# Mutating a minibinder against a Paracoccaceae lipoprotein

The binder covered a helical surface of a Paracoccaceae lipoprotein, where hydrophobic valine and leucine side chains lay among charged and polar ones. All structures and binding effects described here were computed, and it would take experiments to confirm them.

Target sequence: MPRNITLALLPVLALAACGTPQEQCISRNTSEYRVVSNLLAEVEGNLARGYAWEEREVTRTEWDDCRAVVRNRKGEPVMVSRPCLRNVADTQRYRVPIDPAAEARKRDNLIARRAALAPTANAAIAACKTAYPETKK

Starting 72-residue binder: DDEAIKEGINELLSDEEVKELLKENGIEISEEVLEILKELAENYNLDDEDERELFKEIFIPMMKQRIKEKSQ

Predicted structure:
């Protein structure tokens, strides 16, 4: 049971995040088109705003409850909880400058690449729909 | 082998930004990785600055997908 799930489903779930066989087929076969489309949307947003966003992972120190096993007077292990300092991951979002001329060239190149990928992506979608008809029927 | 594609990939891998991207994403250079890069780059002219910059934007997510597919 676990072996079959691991062998058959892991790569598909990682790509599609829980989809029907048709959706998984489409996702696998339109990856470059979708990546380019997402980047284009990001670049167009950067040009409209005049800046880009970046995220960085930072470490923050927080007070937390830590569990420890100590022995009571009888020598029995017991769980205790006491305040401790813990390093936790956090995400910080901040504005970064863009070079508008370079960003506009990136936009134009992404537009051209998306257009070049569209016929292949459309053909792949049609092929996936033929290979994996919707289960509703 | 296409020498132009191989030369472009070698120049790409010399770029410190690309090295950092690979490190951040846990991708180590191997024969498998190089073959995947060649497959992804077939439709790009890496001698063209604009196409090289575009490839640098897309290759990590595409590579991760191909690596997972080959690990089956």
């Amino acid at each position: 049971m676990p072996r079959n799930i691991t062998l058959a489903l892991l790569p598909v779930l990682a790509l599609a995040a829980c989809g029907t066989p048709q959706e998984q087929c489409i996702s696998r076969n339109t990856s470059e088109y979708r990546v380019v489309s997402n980047l284009l949307a990001e670049v167009e947003g950067n040009l409209a705003r005049g800046y880009a966003w970046e995220e960085r992972e930072v470490t923050r120190t927080e007070w937390d409850d830590c569990r420890a096993v100590v022995r009571n007077r009888k020598g029995e292990p017991v769980m205790v909880s006491r305040p401790c300092l813990r390093n936790v991951a956090d995400t910080q979002r901040y504005r970064v400058p863009i070079d508008p001329a370079a960003e506009a060239r990136k936009r134009d190149n992404l537009i051209a690449r998306r257009a070049a990928l569209a016929p292949t992506a459309n053909a792949a979608i049609a092929a996936c729909k033929t290979a994996y008809p919707e289960t509703k029927k | 082998d296409d020498e132009a594609i191989k030369e472009g990939i070698n120049e790409l891998l010399s770029d410190e930004e690309v090295k950092e991207l690979l490190k951040e994403n846990g991708i180590e250079i191997s024969e498998e990785v190089l073959e995947i890069l060649k497959e992804l780059a077939e439709n790009y002219n890496l001698d063209d600055e604009d196409e090289r910059e575009l490839f640098k934007e897309i290759f990590i997510p595409m590579m991760k997908q191909r690596i997972k597919e080959k690990s089956q």

In the starting model, the binder's fourth helix laid Ile58, Pro61 and Met62 over target Val35, and Leu54 against target Leu110 and Arg113. Each mutant was compared with its parent, the best design up to that point.

## 1. p.Glu57Ala

Predicted binding with p.Glu57Ala improved. The glutamate, in helix 4, had rested against target Lys106 and formed a salt bridge with it, whereas alanine only grazed target Leu39 and Lys106. The contacts alone did not explain the gain, though an exposed salt bridge may not repay the cost of desolvating its charges. This mutant became the parent.

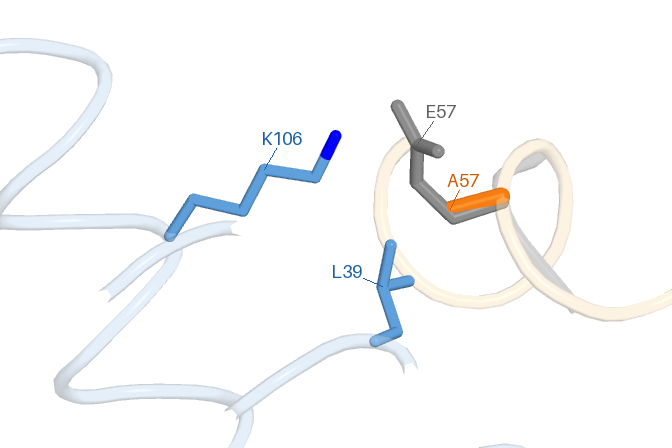
The p.Glu57Ala site, with the old side chain gray, the new one orange, and target Leu39 and Lys106 blue. Dashes in these pictures mark polar contacts in a single prediction; a bond that most other predictions lack is treated as absent in the text.

## 2. p.Tyr44Gly + p.Ala57Glu + p.Glu69Met

Carrying p.Tyr44Gly + p.Ala57Glu + p.Glu69Met, the binder was predicted to bind far less readily. Its loop residue Tyr44 had hydrogen-bonded to and leaned against target Glu32 and Arg113, while Glu69 in helix 4 had touched target Arg28. The mutant could not be placed reliably. Losing the tyrosine was a plausible cause, but the mutant also undid the earlier gain at 57, and the effects could not be separated. The parent stayed.

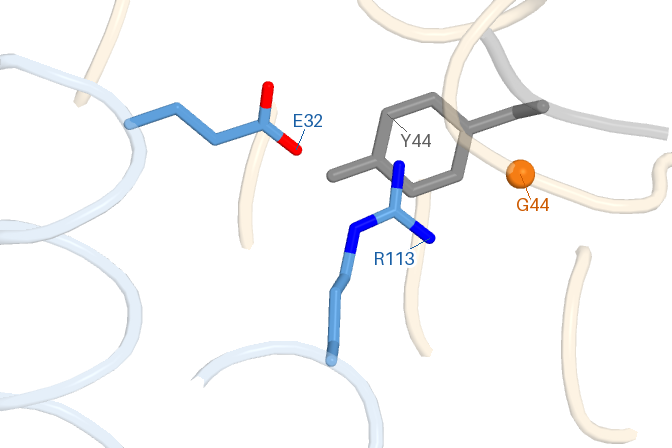
The p.Tyr44Gly site with target Glu32 and Arg113.

## 3. p.Pro61Ala

For p.Pro61Ala, modelled binding was about steady. Proline in helix 4 had sat against target Val35, which alanine only brushed. The binder shifted, gaining contacts such as its Ile58 with target Val36 and losing others, including its Leu54 with target Arg113. These exchanges may have cancelled out, and proline was kept.

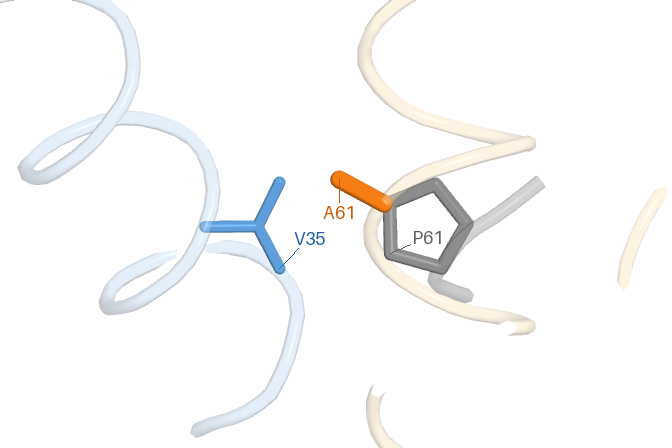
The p.Pro61Ala site beside target Val35.

## 4. p.Phe59His

The mutation p.Phe59His was a large predicted loss for binding. Phe59, in helix 4, had made no consistent target contact, yet histidine left the binder without a dependable pose. Perhaps the phenyl ring supported the binder's own fold in a way that a smaller, more polar ring could not. The mutation was dropped.

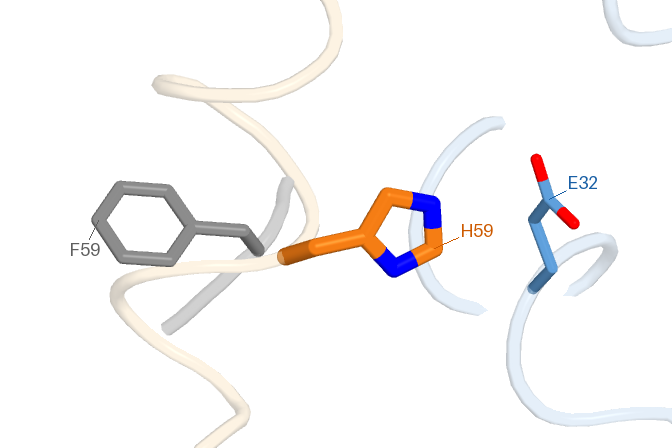
The p.Phe59His mutant laid onto the parent's pose, with target Glu32.

## 5. p.Asp50Leu

With p.Asp50Leu in this binder, computed binding went down sharply. The aspartate in helix 4 had formed a salt bridge with target Arg105 and lain against target Asn109. Leucine gave no trustworthy placement, suggesting that a hydrophobic side chain suited this polar patch poorly. Asp50 stayed.

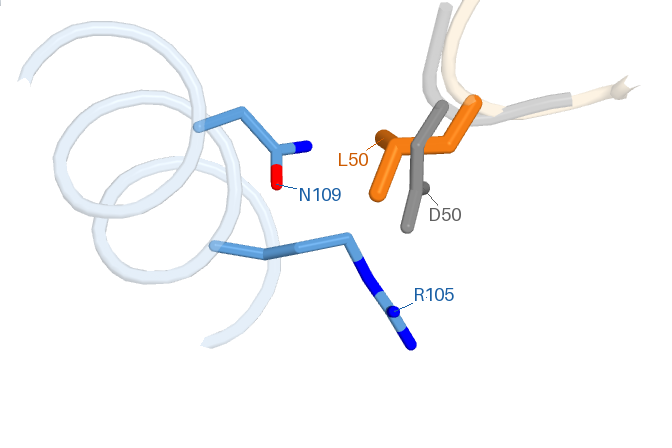
The p.Asp50Leu mutant overlaid on the parent's pose, with target Arg105 and Asn109.

## 6. p.Asn43Arg

Predicted binding with p.Asn43Arg worsened. Asparagine in helix 3 had made a backbone hydrogen bond with target Arg113. Arginine instead formed a salt bridge with target Glu32, and the binder moved. The new charge pair apparently did not make up for the original arrangement, so the parent was retained.

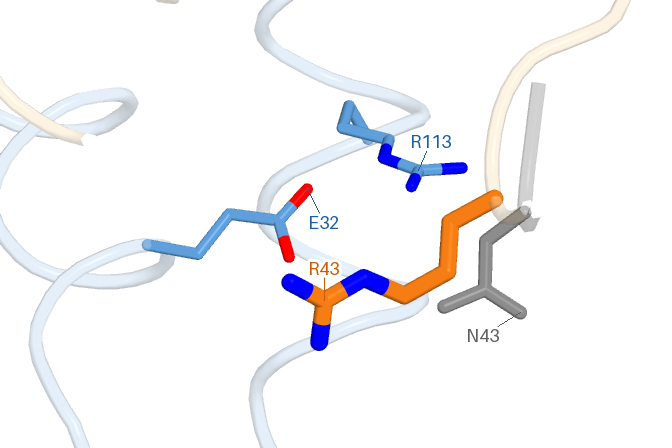
The p.Asn43Arg site with target Glu32 and Arg113.

## 7. p.Asp50Asn + p.Leu54Ile + p.Ile58Met

Given p.Asp50Asn + p.Leu54Ile + p.Ile58Met, the binder was expected to bind much less readily. Along helix 4, Asp50 had paired with target Arg105, Leu54 had met target Leu110 and Arg113, and Ile58 had met target Glu32 and Val35. No reliable complex emerged. Although each swap looked conservative, together they removed a charge and reshaped the hydrophobic face. None could be blamed alone, and none was kept.

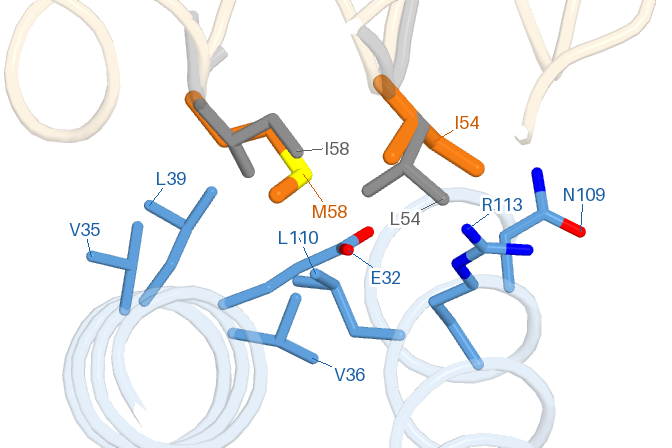
The p.Leu54Ile and p.Ile58Met sites laid onto the parent's pose, with target residues including Glu32, Val35, Leu110 and Arg113.

## 8. p.Ile58Lys + p.Met62His + p.Gln65Ser

For p.Ile58Lys + p.Met62His + p.Gln65Ser, modelled binding was far lower. The binder's Ile58 and Met62 had covered target Glu32 and Val35, while Gln65, further along helix 4, had skimmed target Ser27 and Ser31. The mutant's position was uncertain. Putting charged and polar groups over a valine probably hurt, although no mutation was isolated here. The parent stood.

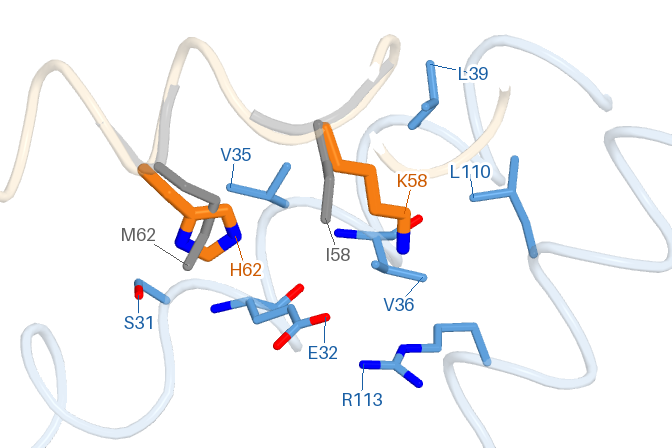
The p.Ile58Lys and p.Met62His sites laid onto the parent's pose, with target residues including Ser31, Glu32 and Val35.

## 9. p.Ala57Trp

The mutation p.Ala57Trp was a computed loss for binding. Where alanine had hardly reached the target, tryptophan pressed against target Lys106 and Asn109. However, the binder shifted and its Asp50 lost contact with target Asn109. The bulky ring may have gained contact at the expense of the overall fit, and it was not carried forward.

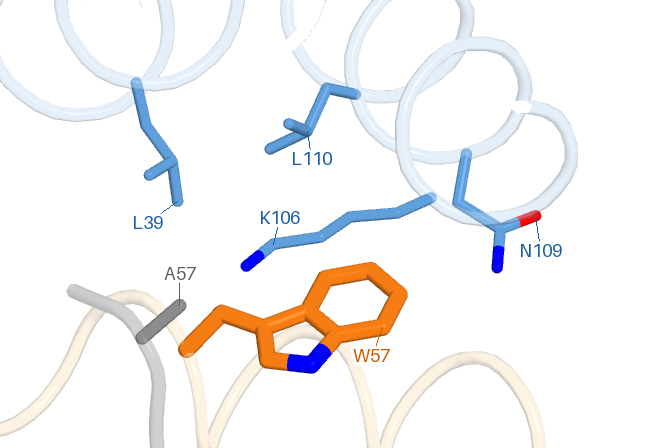
The p.Ala57Trp site with target Leu39, Lys106, Asn109 and Leu110.

## 10. p.Leu54Phe

When p.Leu54Phe was made, predicted binding went down steeply. The helix 4 leucine had nestled against target Leu110 and Arg113, whereas phenylalanine yielded no convincing pose. Both are hydrophobic, so size and shape were the likelier problem. Leucine remained.

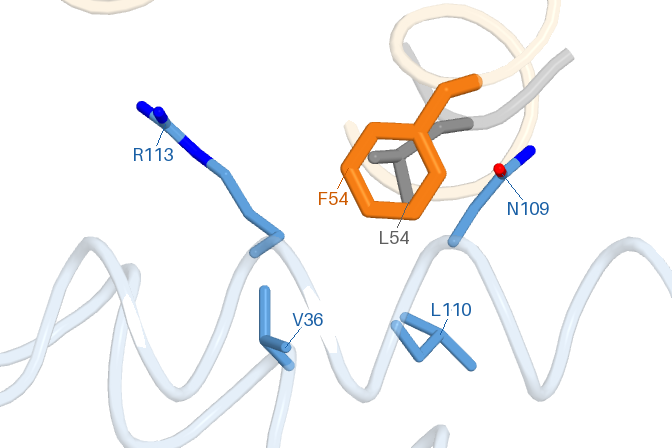
The p.Leu54Phe site with target Val36, Asn109, Leu110 and Arg113.

## 11. p.Met62Asn

Modelled binding with p.Met62Asn worsened greatly. Methionine had stretched from helix 4 across target Ser31, Glu32 and Val35, and with asparagine no placement was dependable. A short, polar amide presumably could not replace that flexible, nonpolar cover. Met62 was kept.

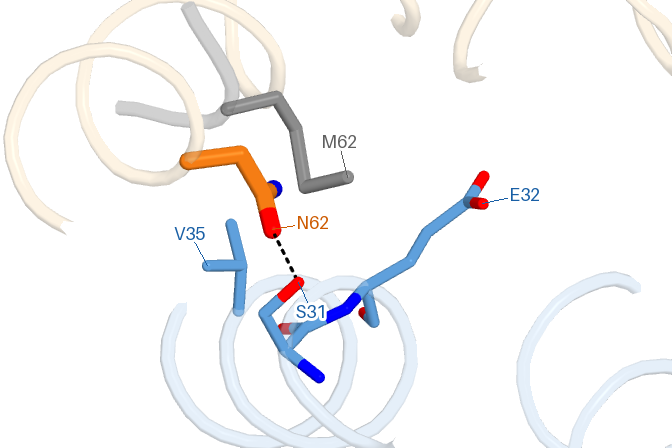
The p.Met62Asn site with target Ser31, Glu32 and Val35.

## 12. p.Ile36Phe + p.Glu42Lys + p.Ile58Val

Carrying p.Ile36Phe + p.Glu42Lys + p.Ile58Val, the binder was predicted to bind more readily. Positions 36 and 42, in helix 3, had no persistent target contact before or after. At 58, isoleucine's packing against target Glu32 and Val35 gave way to light contact with target Glu32, Val35, Val36 and Leu39 as the binder shifted. Valine may have let helix 4 settle differently, but the other mutations could equally have acted through the fold. All three entered the parent.

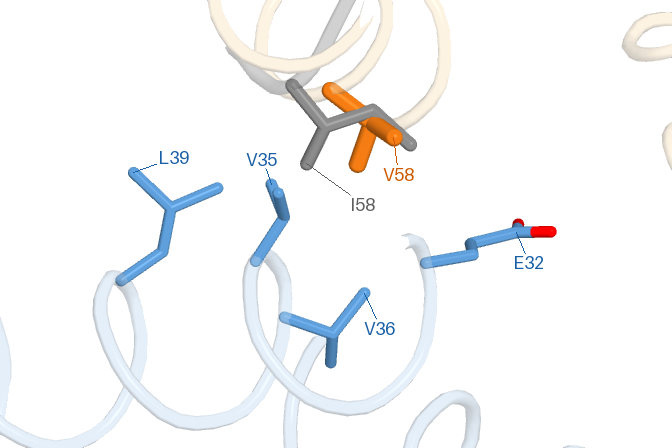
The p.Ile58Val site with target Glu32, Val35, Val36 and Leu39.

## 13. p.Gln65Glu

For p.Gln65Glu, computed binding was higher. Glutamine in helix 4 had hydrogen-bonded to target Ser31. Glutamate kept that bond and added a salt bridge to target Arg34, so the gain plausibly came from supplying a complementary charge with almost no change in shape. This mutant became the parent.

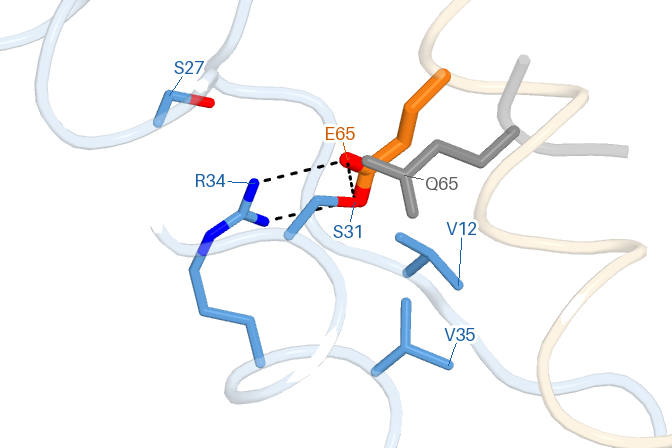
The p.Gln65Glu site with target residues including Ser31 and Arg34.

## 14. p.Asn43Thr + p.Ala57Leu + p.Arg66Tyr

The combination p.Asn43Thr + p.Ala57Leu + p.Arg66Tyr was a predicted gain for binding. Thr43 preserved the backbone hydrogen bond with target Arg113 and added further hydrogen bonding to it. Leu57 lay against target Lys106, where alanine had made only glancing contacts. Position 66, in helix 4, had no lasting target contact with either side chain.

Elsewhere, binder Tyr44 gained a hydrogen bond to target Arg113, and binder Asp50 and Leu54 came against target Asn109. In exchange, binder Leu40 left target Glu32, binder Glu51 lost its salt bridge to target Arg113, and binder Glu65 lost its hydrogen bond to target Ser31. No single mutation could be credited, and all were carried forward.

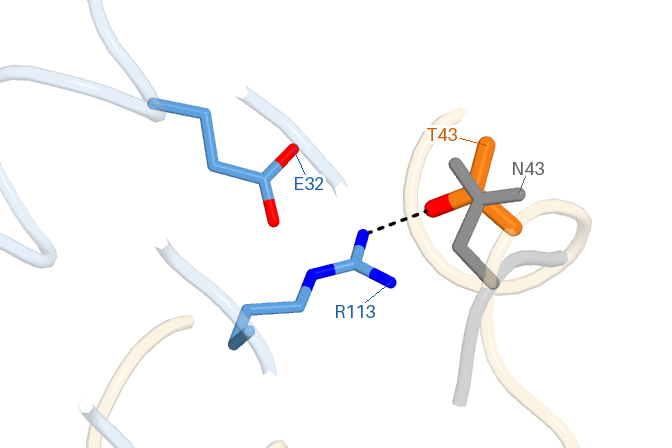
The p.Asn43Thr site with target Glu32 and Arg113.

## 15. p.Glu65Asn

With p.Glu65Asn in this binder, expected binding roughly stayed put. The salt bridge to target Arg34 was traded for a hydrogen bond to target Ser31. In this parent, either polar interaction seemed to serve, so the charge was apparently not essential. Glutamate was retained.

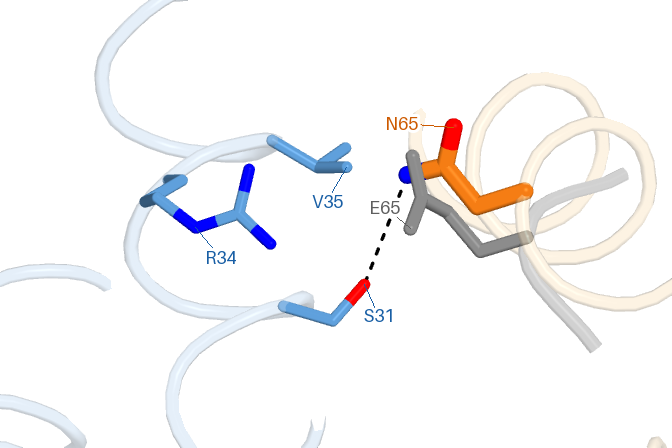
The p.Glu65Asn site with target Ser31, Arg34 and Val35.

## 16. p.Phe59His

Predicted binding with p.Phe59His, now made in the newer parent, worsened markedly. Unlike phenylalanine, histidine touched and hydrogen-bonded to target Glu32. The binder shifted, bringing its Val58 against target Val36 but taking its Asp50 off target Asn109 and its Glu69 off target Arg28. This again suggested a structural role for Phe59, which was kept.

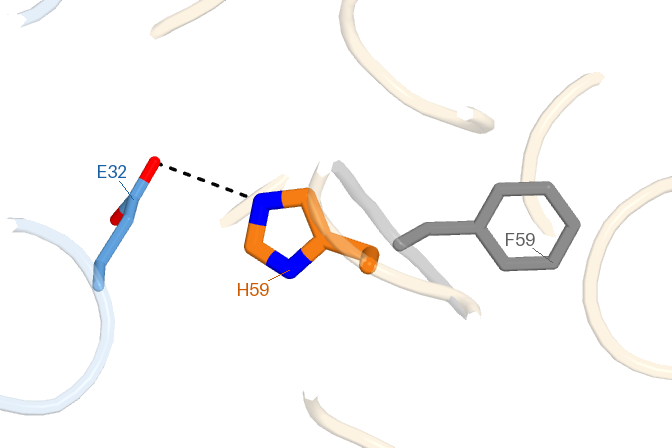
The p.Phe59His site with target Glu32.

## The resulting design and what the target wanted

The best design was mutant 14, predicted to bind far better than the start. Relative to that start, it carried p.Ile36Phe + p.Glu42Lys + p.Asn43Thr + p.Glu57Leu + p.Ile58Val + p.Gln65Glu + p.Arg66Tyr, and its interface was modelled with confidence.

Final sequence: DDEAIKEGINELLSDEEVKELLKENGIEISEEVLEFLKELAKTYNLDDEDERELFKLVFIPMMKEYIKEKSQ

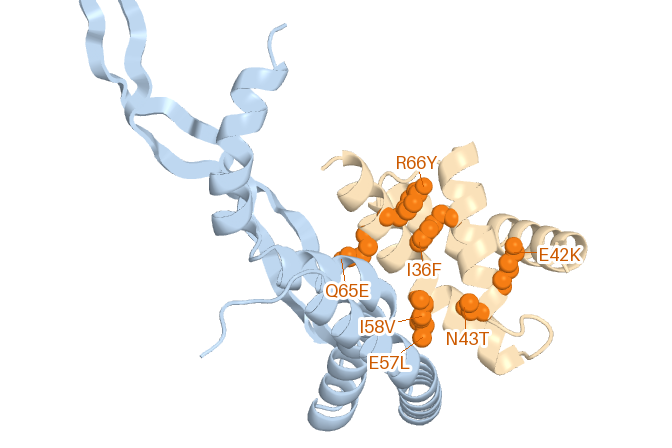
The final complex, with the target pale blue, the binder pale orange, and side chains that differ from the start as orange spheres.

The predictions favored a hydrophobic face on helix 4, with binder Leu54 against target Asn109, Leu110 and Arg113, and binder Met62 across target Ser31, Glu32 and Val35. Modest nonpolar side chains suited the nearby binder positions: alanine or leucine at 57, valine at 58, and proline or alanine at 61, although Leu57 and Val58 were introduced only in combinations.

Around that face, they favored polar partners: binder Thr43 and Tyr44 for target Arg113, the same tyrosine for target Glu32, binder Asp50 for target Asn109, and glutamate or asparagine at 65 for target Arg34 or Ser31. They also favored keeping binder Phe59 despite its lack of direct contact. On the binder, they disfavored bulky aromatics at 54 and 57, glutamate at 57, arginine at 43, leucine at 50 and a short polar residue at 62.